Interviewer: What is the target?

Designer: It is an aminoglycoside-2''-adenylyltransferase from Actinomycetes, or possibly one domain of it. The site is made mostly of strands and loops, mixing aromatic and aliphatic side chains with polar and charged ones.

Interviewer: The target sequence is: MEQPGSCGQQADGMPAIEVVAVVDWLENHGAVYVVTGGWAVDALVGHRTRDHGDLDVIVEAGACEALLRWLSGRGYEVVTDWLPIRVELRRGSCGVDVHPMEVGPGGDGVQAGFGTQVFEHRASSRTLGRIGGRQVVVADATTLLNLHEGYEPRAQDLHDIALLRRLADRAR

The starting binder is: SEEERKRLKELYKTLKMMAEFLEEQPEERGSEIYKRLKEVLERADLEGGSVEEQLKEHEEALKESDAHFAKKGYNLFQ

Here is the predicted structure of the unmutated complex.
Amino acid sequence: MEQPGSCGQQADGMPAIEVVAVVDWLENHGAVYVVTGGWAVDALVGHRTRDHGDLDVIVEAGACEALLRWLSGRGYEVVTDWLPIRVELRRGSCGVDVHPMEVGPGGDGVQAGFGTQVFEHRASSRTLGRIGGRQVVVADATTLLNLHEGYEPRAQDLHDIALLRRLADRAR
Amino acid sequence: SEEERKRLKELYKTLKMMAEFLEEQPEERGSEIYKRLKEVLERADLEGGSVEEQLKEHEEALKESDAHFAKKGYNLFQ
């Protein structure tokens, strides 16, 4: 019997059950993580607002090697290797974009970028959302809005930005 | 030197990743920075040529690319 959340046969991208499987793994291994991107937006909204092809997750650097091995065992293949900056994996209609961060004693994280770039991820910018009935750690609405800067928005980005602005306004 | 050659290969890898990132951004098609990165990468001779001249060229390209990425605010999450 095929596992729930099967990839490669879903017309509507990555299913929530596969996202939950990844989050479950991270939590079972005690890894610090933060969901970002489109799944984080829907998690803050509390329900699926559009199809998602990828899960974007920031992960404690010390857990990343084990995570990648586990994803490989699930049938994912690396399609972009920019480590230690990020690595993108795919399995049919599912994608996982892993963004390593170095986590300090207080929970704040630092992510390396290209050249001299450094990105900070404060523990206080994390909140809880819901995906497929599961509570997940996500970046807050303000952080997610800031992550859209610098990019020419696609239609899905405009969709997400509109939701995030409403969420950020309510949080005021 | 062997150390310089290793540094050159590290710079090349970084510039290549930056060029690959810019290729994903439709607004960077035809940009001056993207064109320059592609030219530097195309001219690279990681096992030959003048390592000193190539290091200078690669480091200059990295500095310029760094400034562009900082100006745009690219956060590497898409």
């Amino acid at each position: 019997m095929e596992q729930p959340g099967s990839c490669g046969q879903q017309a509507d991208g990555m299913p929530a059950i596969e996202v939950v499987a990844v989050v479950d793994w991270l939590e079972n291994h005690g890894a610090v993580y933060v969901v970002t991107g489109g799944w984080a937006v829907d998690a803050l909204v509390g329900h699926r607002t559009r199809d998602h092809g990828d899960l974007d997750v920031i992960v404690e650097a010390g857990a990343c090697e084990a995570l990648l091995r586990w994803l490989s065992g699930r049938g994912y293949e690396v399609v972009t290797d920019w480590l230690p900056i990020r690595v993108e994996l795919r399995r049919g209609s599912c994608g996982v974009d892993v963004h390593p961060m170095e986590v300090g004693p207080g929970g704040d994280g630092v992510q390396a970028g290209f050249g001299t770039q450094v990105f900070e991820h404060r523990a206080s910018s994390r909140t809880l959302g819901r995906i497929g009935g599961r509570q997940v750690v996500v970046a807050d609405a303000t952080t997610l809005l800031n992550l859209h800067e610098g990019y020419e928005p696609r239609a899905q980005d405009l969709h997400d930005i509109a939701l995030l602005r409403r969420l950020a306004d309510r949080a005021r | 030197s062997e150390e310089e050659r290793k540094r050159l290969k590290e710079l090349y890898k970084t510039l290549k990743m930056m060029a690959e990132f810019l290729e994903e951004q439709p607004e960077e098609r035809g940009s001056e920075i993207y064109k320059r990165l592609k030219e530097v990468l195309e001219r690279a001779d990681l096992e030959g040529g003048s390592v000193e001249e190539q290091l200078k060229e690669h480091e200059e390209a990295l500095k310029e690319s760094d400034a562009h990425f900082a100006k745009k605010g690219y956060n590497l999450f898409q």

What kind of evidence is there for each swap?

Designer: All structures and effects on binding are computed, and none is measured.

Interviewer: Take the starting binder as the baseline. What happens with asparagine in place of its Asp66?

Designer: That swap is predicted to destabilize the complex, so Asp66 stays. From the binder's third helix, the aspartate hydrogen bonds to the backbone and side chain of the target's Thr116. With asparagine there is no reliable binding pose to inspect. A neutral amide is generally a weaker hydrogen bond acceptor than a carboxylate, which may be the reason.

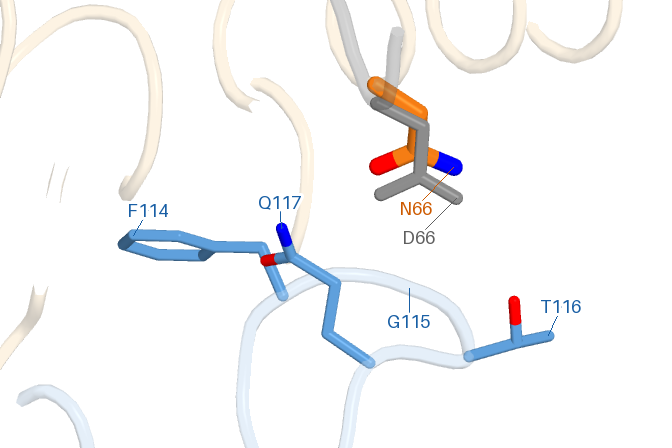
Asparagine (orange) in place of the binder's Asp66 (gray), with target residues Phe114, Gly115, Thr116 and Gln117 in blue. Dashes in these pictures mark polar contacts in a single prediction; the description keeps to bonds found in a majority of the models.

Interviewer: And proline in place of Glu24, in the first helix?

Designer: The prediction is a less stable complex, and the baseline holds. Glu24 forms a salt bridge with the target's Arg86, though it also lies near the like charge of the target's Glu88. The proline design cannot be placed with confidence. Proline removes the charge and tends to disturb helices, and either could contribute.

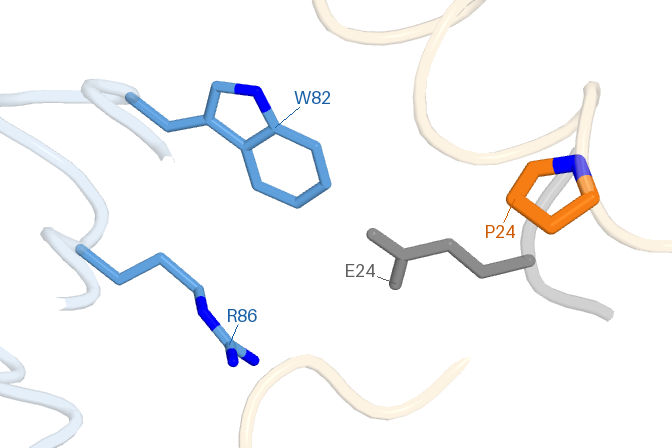
Proline in place of the binder's Glu24, with target residues Trp82 and Arg86.

Interviewer: What about isoleucine in place of Leu11?

Designer: Predicted stability is about the same, so leucine remains. Neither side chain keeps up a contact with the target from this part of the first helix.

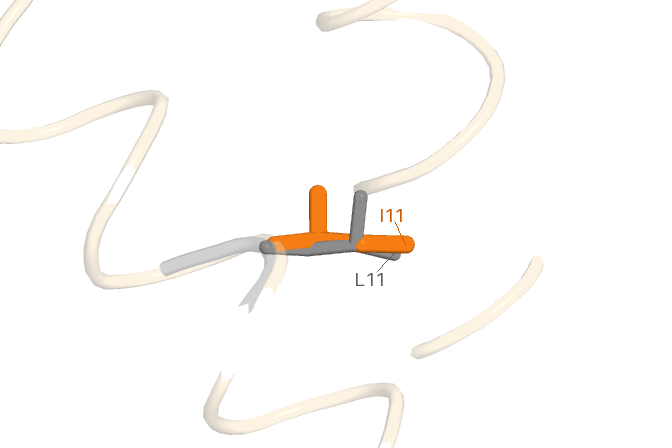
Isoleucine in place of the binder's Leu11, with no target residue near enough to draw.

Interviewer: Along the same helix, how does arginine in place of Lys13 fare?

Designer: It is predicted to stabilize the complex, and this design becomes the baseline. The lysine only grazes the target's Leu83. Arginine forms a salt bridge with the target's Asp81 and hydrogen bonds to the backbones of Asp81 and Leu83. Both side chains are positive, so the gain probably comes from arginine's reach and its broad guanidinium group, which can engage several acceptors at once.

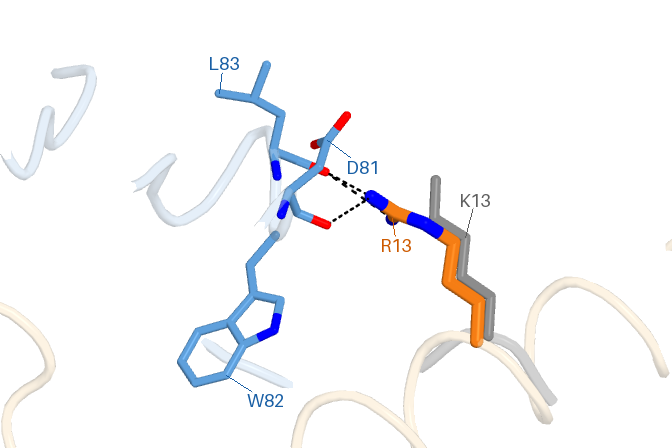
Arginine in place of the binder's Lys13, with target residues Asp81, Trp82 and Leu83.

Interviewer: What does arginine in place of Glu27 do?

Designer: It destabilizes the modelled complex and is not kept. Glu27, in a binder loop, rests against the target's Glu152 and hydrogen bonds to its backbone. Arginine stays against Glu152 and adds a salt bridge, and a few contacts appear elsewhere. However, the binder's Glu20 and Phe21 stop packing against the target's Trp82, and its Glu24 loses the salt bridge to Arg86. The local charge match seems to cost more along the first helix than it gains.

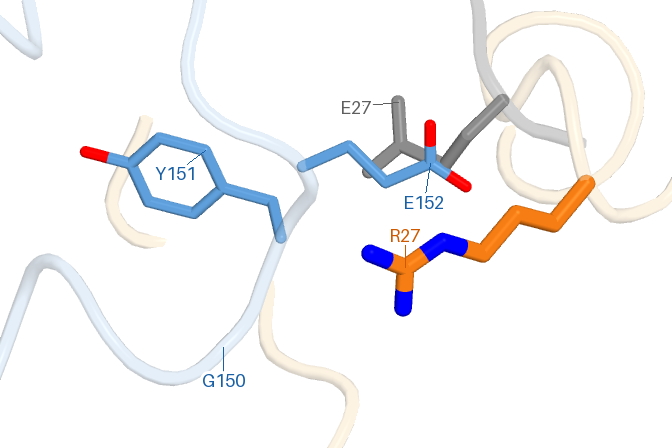
Arginine in place of the binder's Glu27, with target residues Gly150, Tyr151 and Glu152.

Interviewer: In the loop at the binder's tail, what about tyrosine in place of Asn75?

Designer: A large destabilization is predicted, so Asn75 stays. The asparagine lies against the target's Leu147 and Tyr151, hydrogen bonding to the backbone of Leu147 and, through its own backbone, to Tyr151. Tyrosine trades all that for contact with the target's Phe119. The binder's Phe21 and Gln25 also lose Tyr151, and its Met17 loses the target's Phe114. The ring may be too bulky to sit where the small amide does.

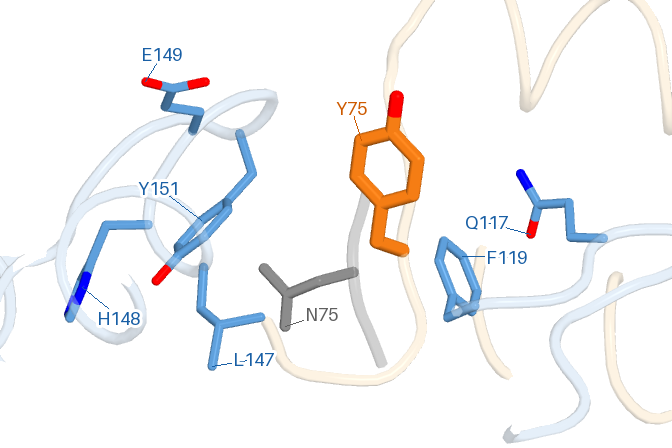
Tyrosine in place of the binder's Asn75, with target residues including Phe119, Leu147 and Tyr151.

Interviewer: And tyrosine in place of Glu27?

Designer: This is predicted to destabilize the complex, leaving the baseline as it is. Tyrosine still leans on the target's Glu152 but lacks the hydrogen bond to its backbone, and the binder's Phe21, Gln25 and Asn75 no longer pack against the target's Tyr151. Arginine and tyrosine both disturb contacts elsewhere, which suggests that a larger residue here shifts how the binder sits.

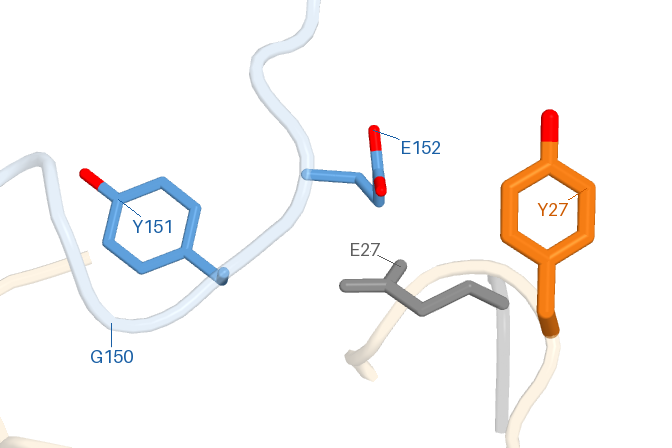
Tyrosine in place of the binder's Glu27, with target residues Gly150, Tyr151 and Glu152.

Interviewer: How does asparagine in place of Glu24 compare with the baseline?

Designer: The complex is expected to be less stable, so glutamate stays. The shorter, neutral asparagine gives up the salt bridge to the target's Arg86 and finds no lasting contact of its own. Since proline also removes the negative charge, that loss is a plausible common cause.

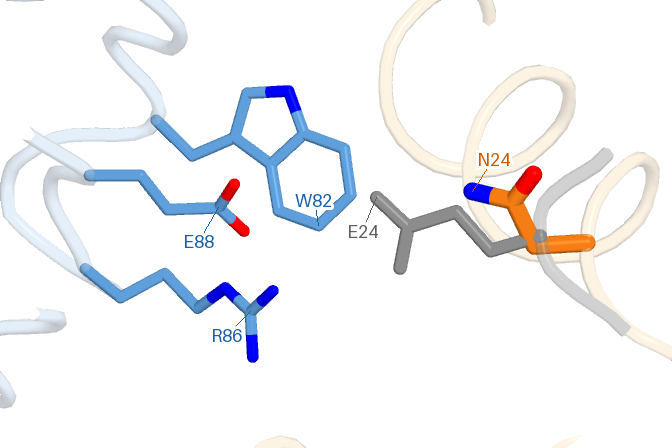
Asparagine in place of the binder's Glu24, with target residues Trp82, Arg86 and Glu88.

Interviewer: What happens with proline in place of Leu76, in the tail?

Designer: The swap is predicted to stabilize the complex, and it joins Arg13 in the baseline. Like leucine, proline nestles against the target's Ile85, Gly113, Phe114 and Phe119. Its backbone keeps a hydrogen bond to the target's Arg86 but loses the one to His99, while the first helix gains some contacts and sheds others. These changes don't clearly explain the result. Proline restricts the backbone, so it may hold the loop near its bound shape.

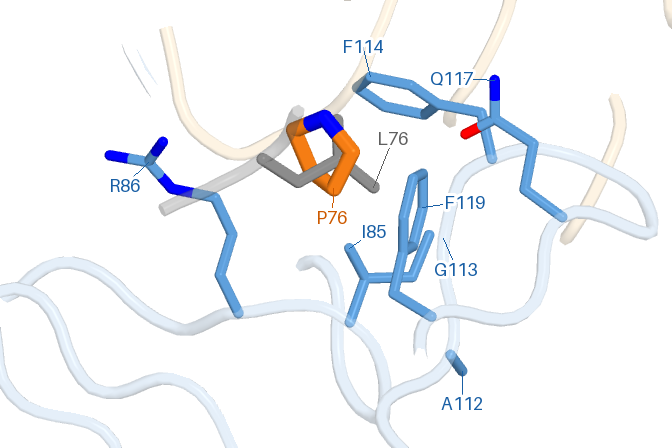
Proline in place of the binder's Leu76, with target residues including Ile85, Arg86, Gly113, Phe114 and Phe119.

Interviewer: Next door, what about isoleucine in place of Phe77?

Designer: Predicted stability falls, and Phe77 is retained. Its ring touches the target's His99, Gln111, Phe119 and Leu147, and isoleucine keeps all but His99. Farther off, the binder's Asp66 loses its hydrogen bonds to the target's Thr116. The smaller, branched side chain probably fills this space less well.

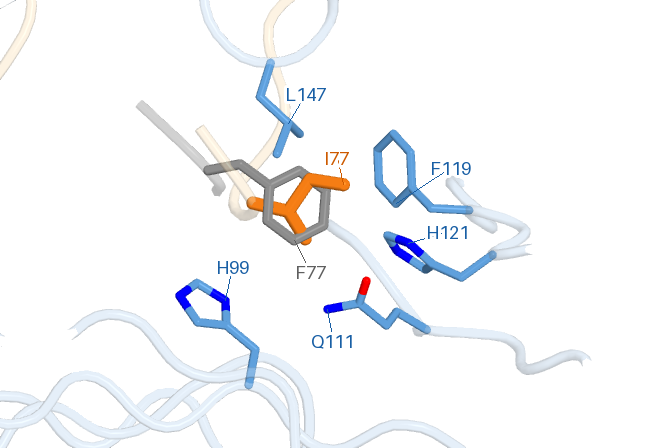
Isoleucine in place of the binder's Phe77, with target residues His99, Gln111, Phe119, His121 and Leu147.

Interviewer: And isoleucine in place of Met17, in the first helix?

Designer: That is predicted to stabilize the complex greatly, making this design the baseline. Methionine contacts the target's Trp82 and Ile85, and isoleucine reaches Phe114 as well. Elsewhere, the binder's Arg13 regains a hydrogen bond to the target's Asp81 backbone, while its Glu24 settles against Trp82 and its Leu62 against Thr116. A compact, less flexible hydrophobic side chain may fit better between the aromatic rings and help seat the whole binder.

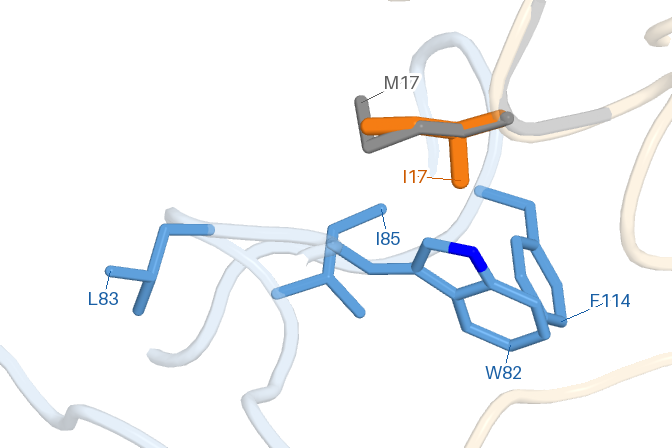
Isoleucine in place of the binder's Met17, with target residues Trp82, Leu83, Ile85 and Phe114.

Interviewer: One helical turn along, what does isoleucine in place of Phe21 do?

Designer: It is expected to destabilize the complex, so Phe21 stays. Either residue touches the target's Trp82 and Phe114. With isoleucine, though, the binder's Met18 stops packing against Phe114, as do its Glu20 and Glu24 against Trp82. The broad ring may support the arrangement that lets its neighbours make contact.

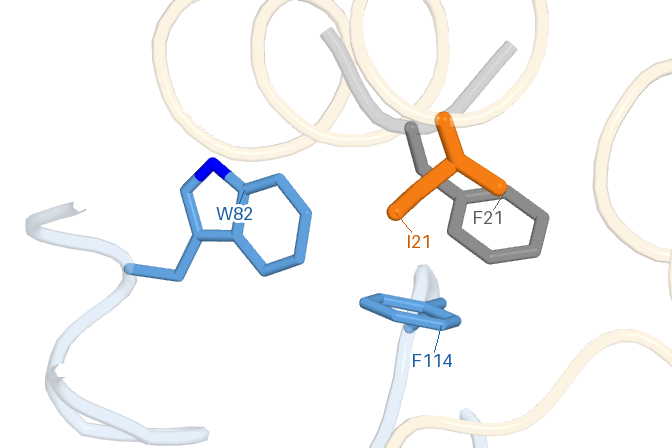
Isoleucine in place of the binder's Phe21, with target residues Trp82 and Phe114.

Interviewer: How about arginine in place of Lys16?

Designer: The modelled stability is essentially unchanged, and the swap is not carried forward. Neither residue engages the target steadily from this spot on the first helix. The hydrogen bond from the binder's Arg13 to the target's Asp81 backbone drops out, apparently at little cost.

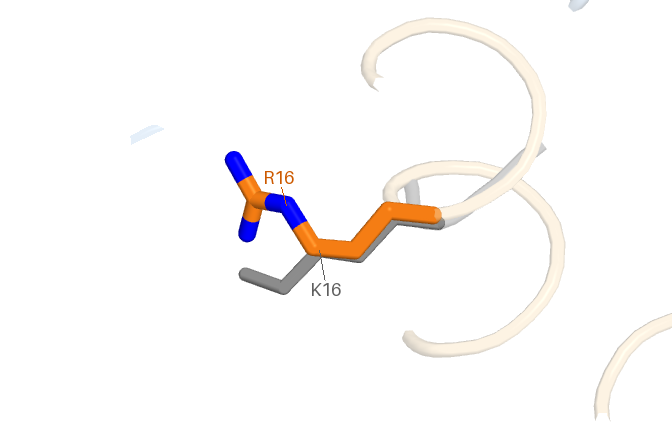
Arginine in place of the binder's Lys16, with no target residue near enough to draw.

Interviewer: What comes of glycine in place of Phe69?

Designer: Destabilization is predicted, and the baseline stands. Phe69 reaches from the third helix to the target's Phe114, whereas glycine has no side chain to offer. The binder's Met18 and Asn75 also lose touch with the target's Gly115 and Phe119, respectively. Both the missing ring and glycine's tendency to loosen helices could matter.

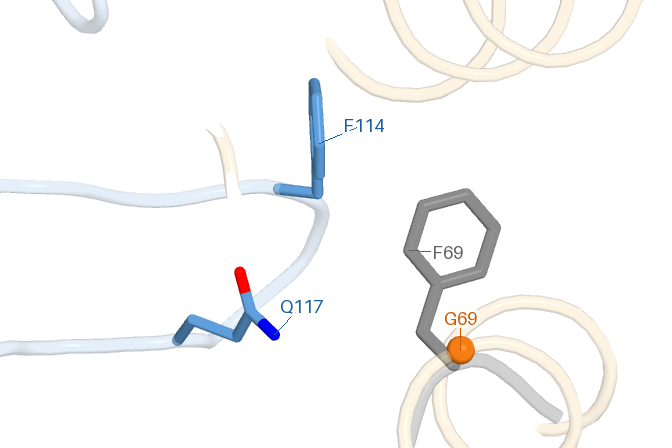
Glycine in place of the binder's Phe69, with target residues Phe114 and Gln117.

Interviewer: And asparagine in place of Gly73?

Designer: It is predicted to be about neutral for the complex, so glycine stays. Either residue at this loop position only brushes the target's Gly150.

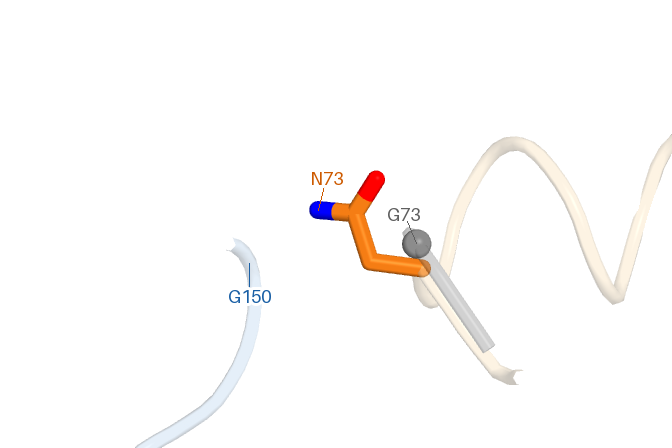
Asparagine in place of the binder's Gly73, with target residue Gly150.

Interviewer: Which design comes out best overall?

Designer: The one with arginine in place of Lys13, isoleucine in place of Met17 and proline in place of Leu76. Its complex is predicted to be far more stable than the starting one, and its interface is modelled with confidence. Its sequence is: SEEERKRLKELYRTLKIMAEFLEEQPEERGSEIYKRLKEVLERADLEGGSVEEQLKEHEEALKESDAHFAKKGYNPFQ

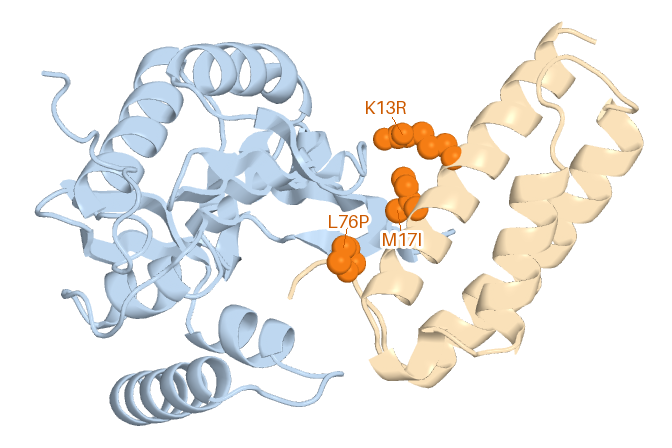
The whole final complex, with the target pale blue, the binder pale orange and the side chains that differ from the start as orange spheres.

Interviewer: So what does this target want from a binder?

Designer: The predictions favor hydrophobic cover for the target's Trp82, Ile85 and Phe114, supplied by a compact, branched Ile17 together with Met18 and the aromatic Phe21 and Phe69. In the binder's tail, they favor the small, polar Asn75, a rigid Pro76, and the ring of Phe77 against the target's His99, Gln111, Phe119 and Leu147.

Around that core, they favor Arg13 for the target's Asp81 and nearby backbone, and Asp66 as an acceptor for the target's Thr116. Glutamate is preferred to the alternatives tried at binder positions 24 and 27, although in the best design Glu24 lies against Trp82 without its salt bridge and Glu27 has no steady contact.

They disfavor shrinking the binder's interface phenylalanines, neutralizing Asp66 or Glu24, and putting bulky residues at position 27 or, above all, tyrosine at 75. The swaps at binder positions 11, 16 and 73, which have little or no contact with the target, make little predicted difference.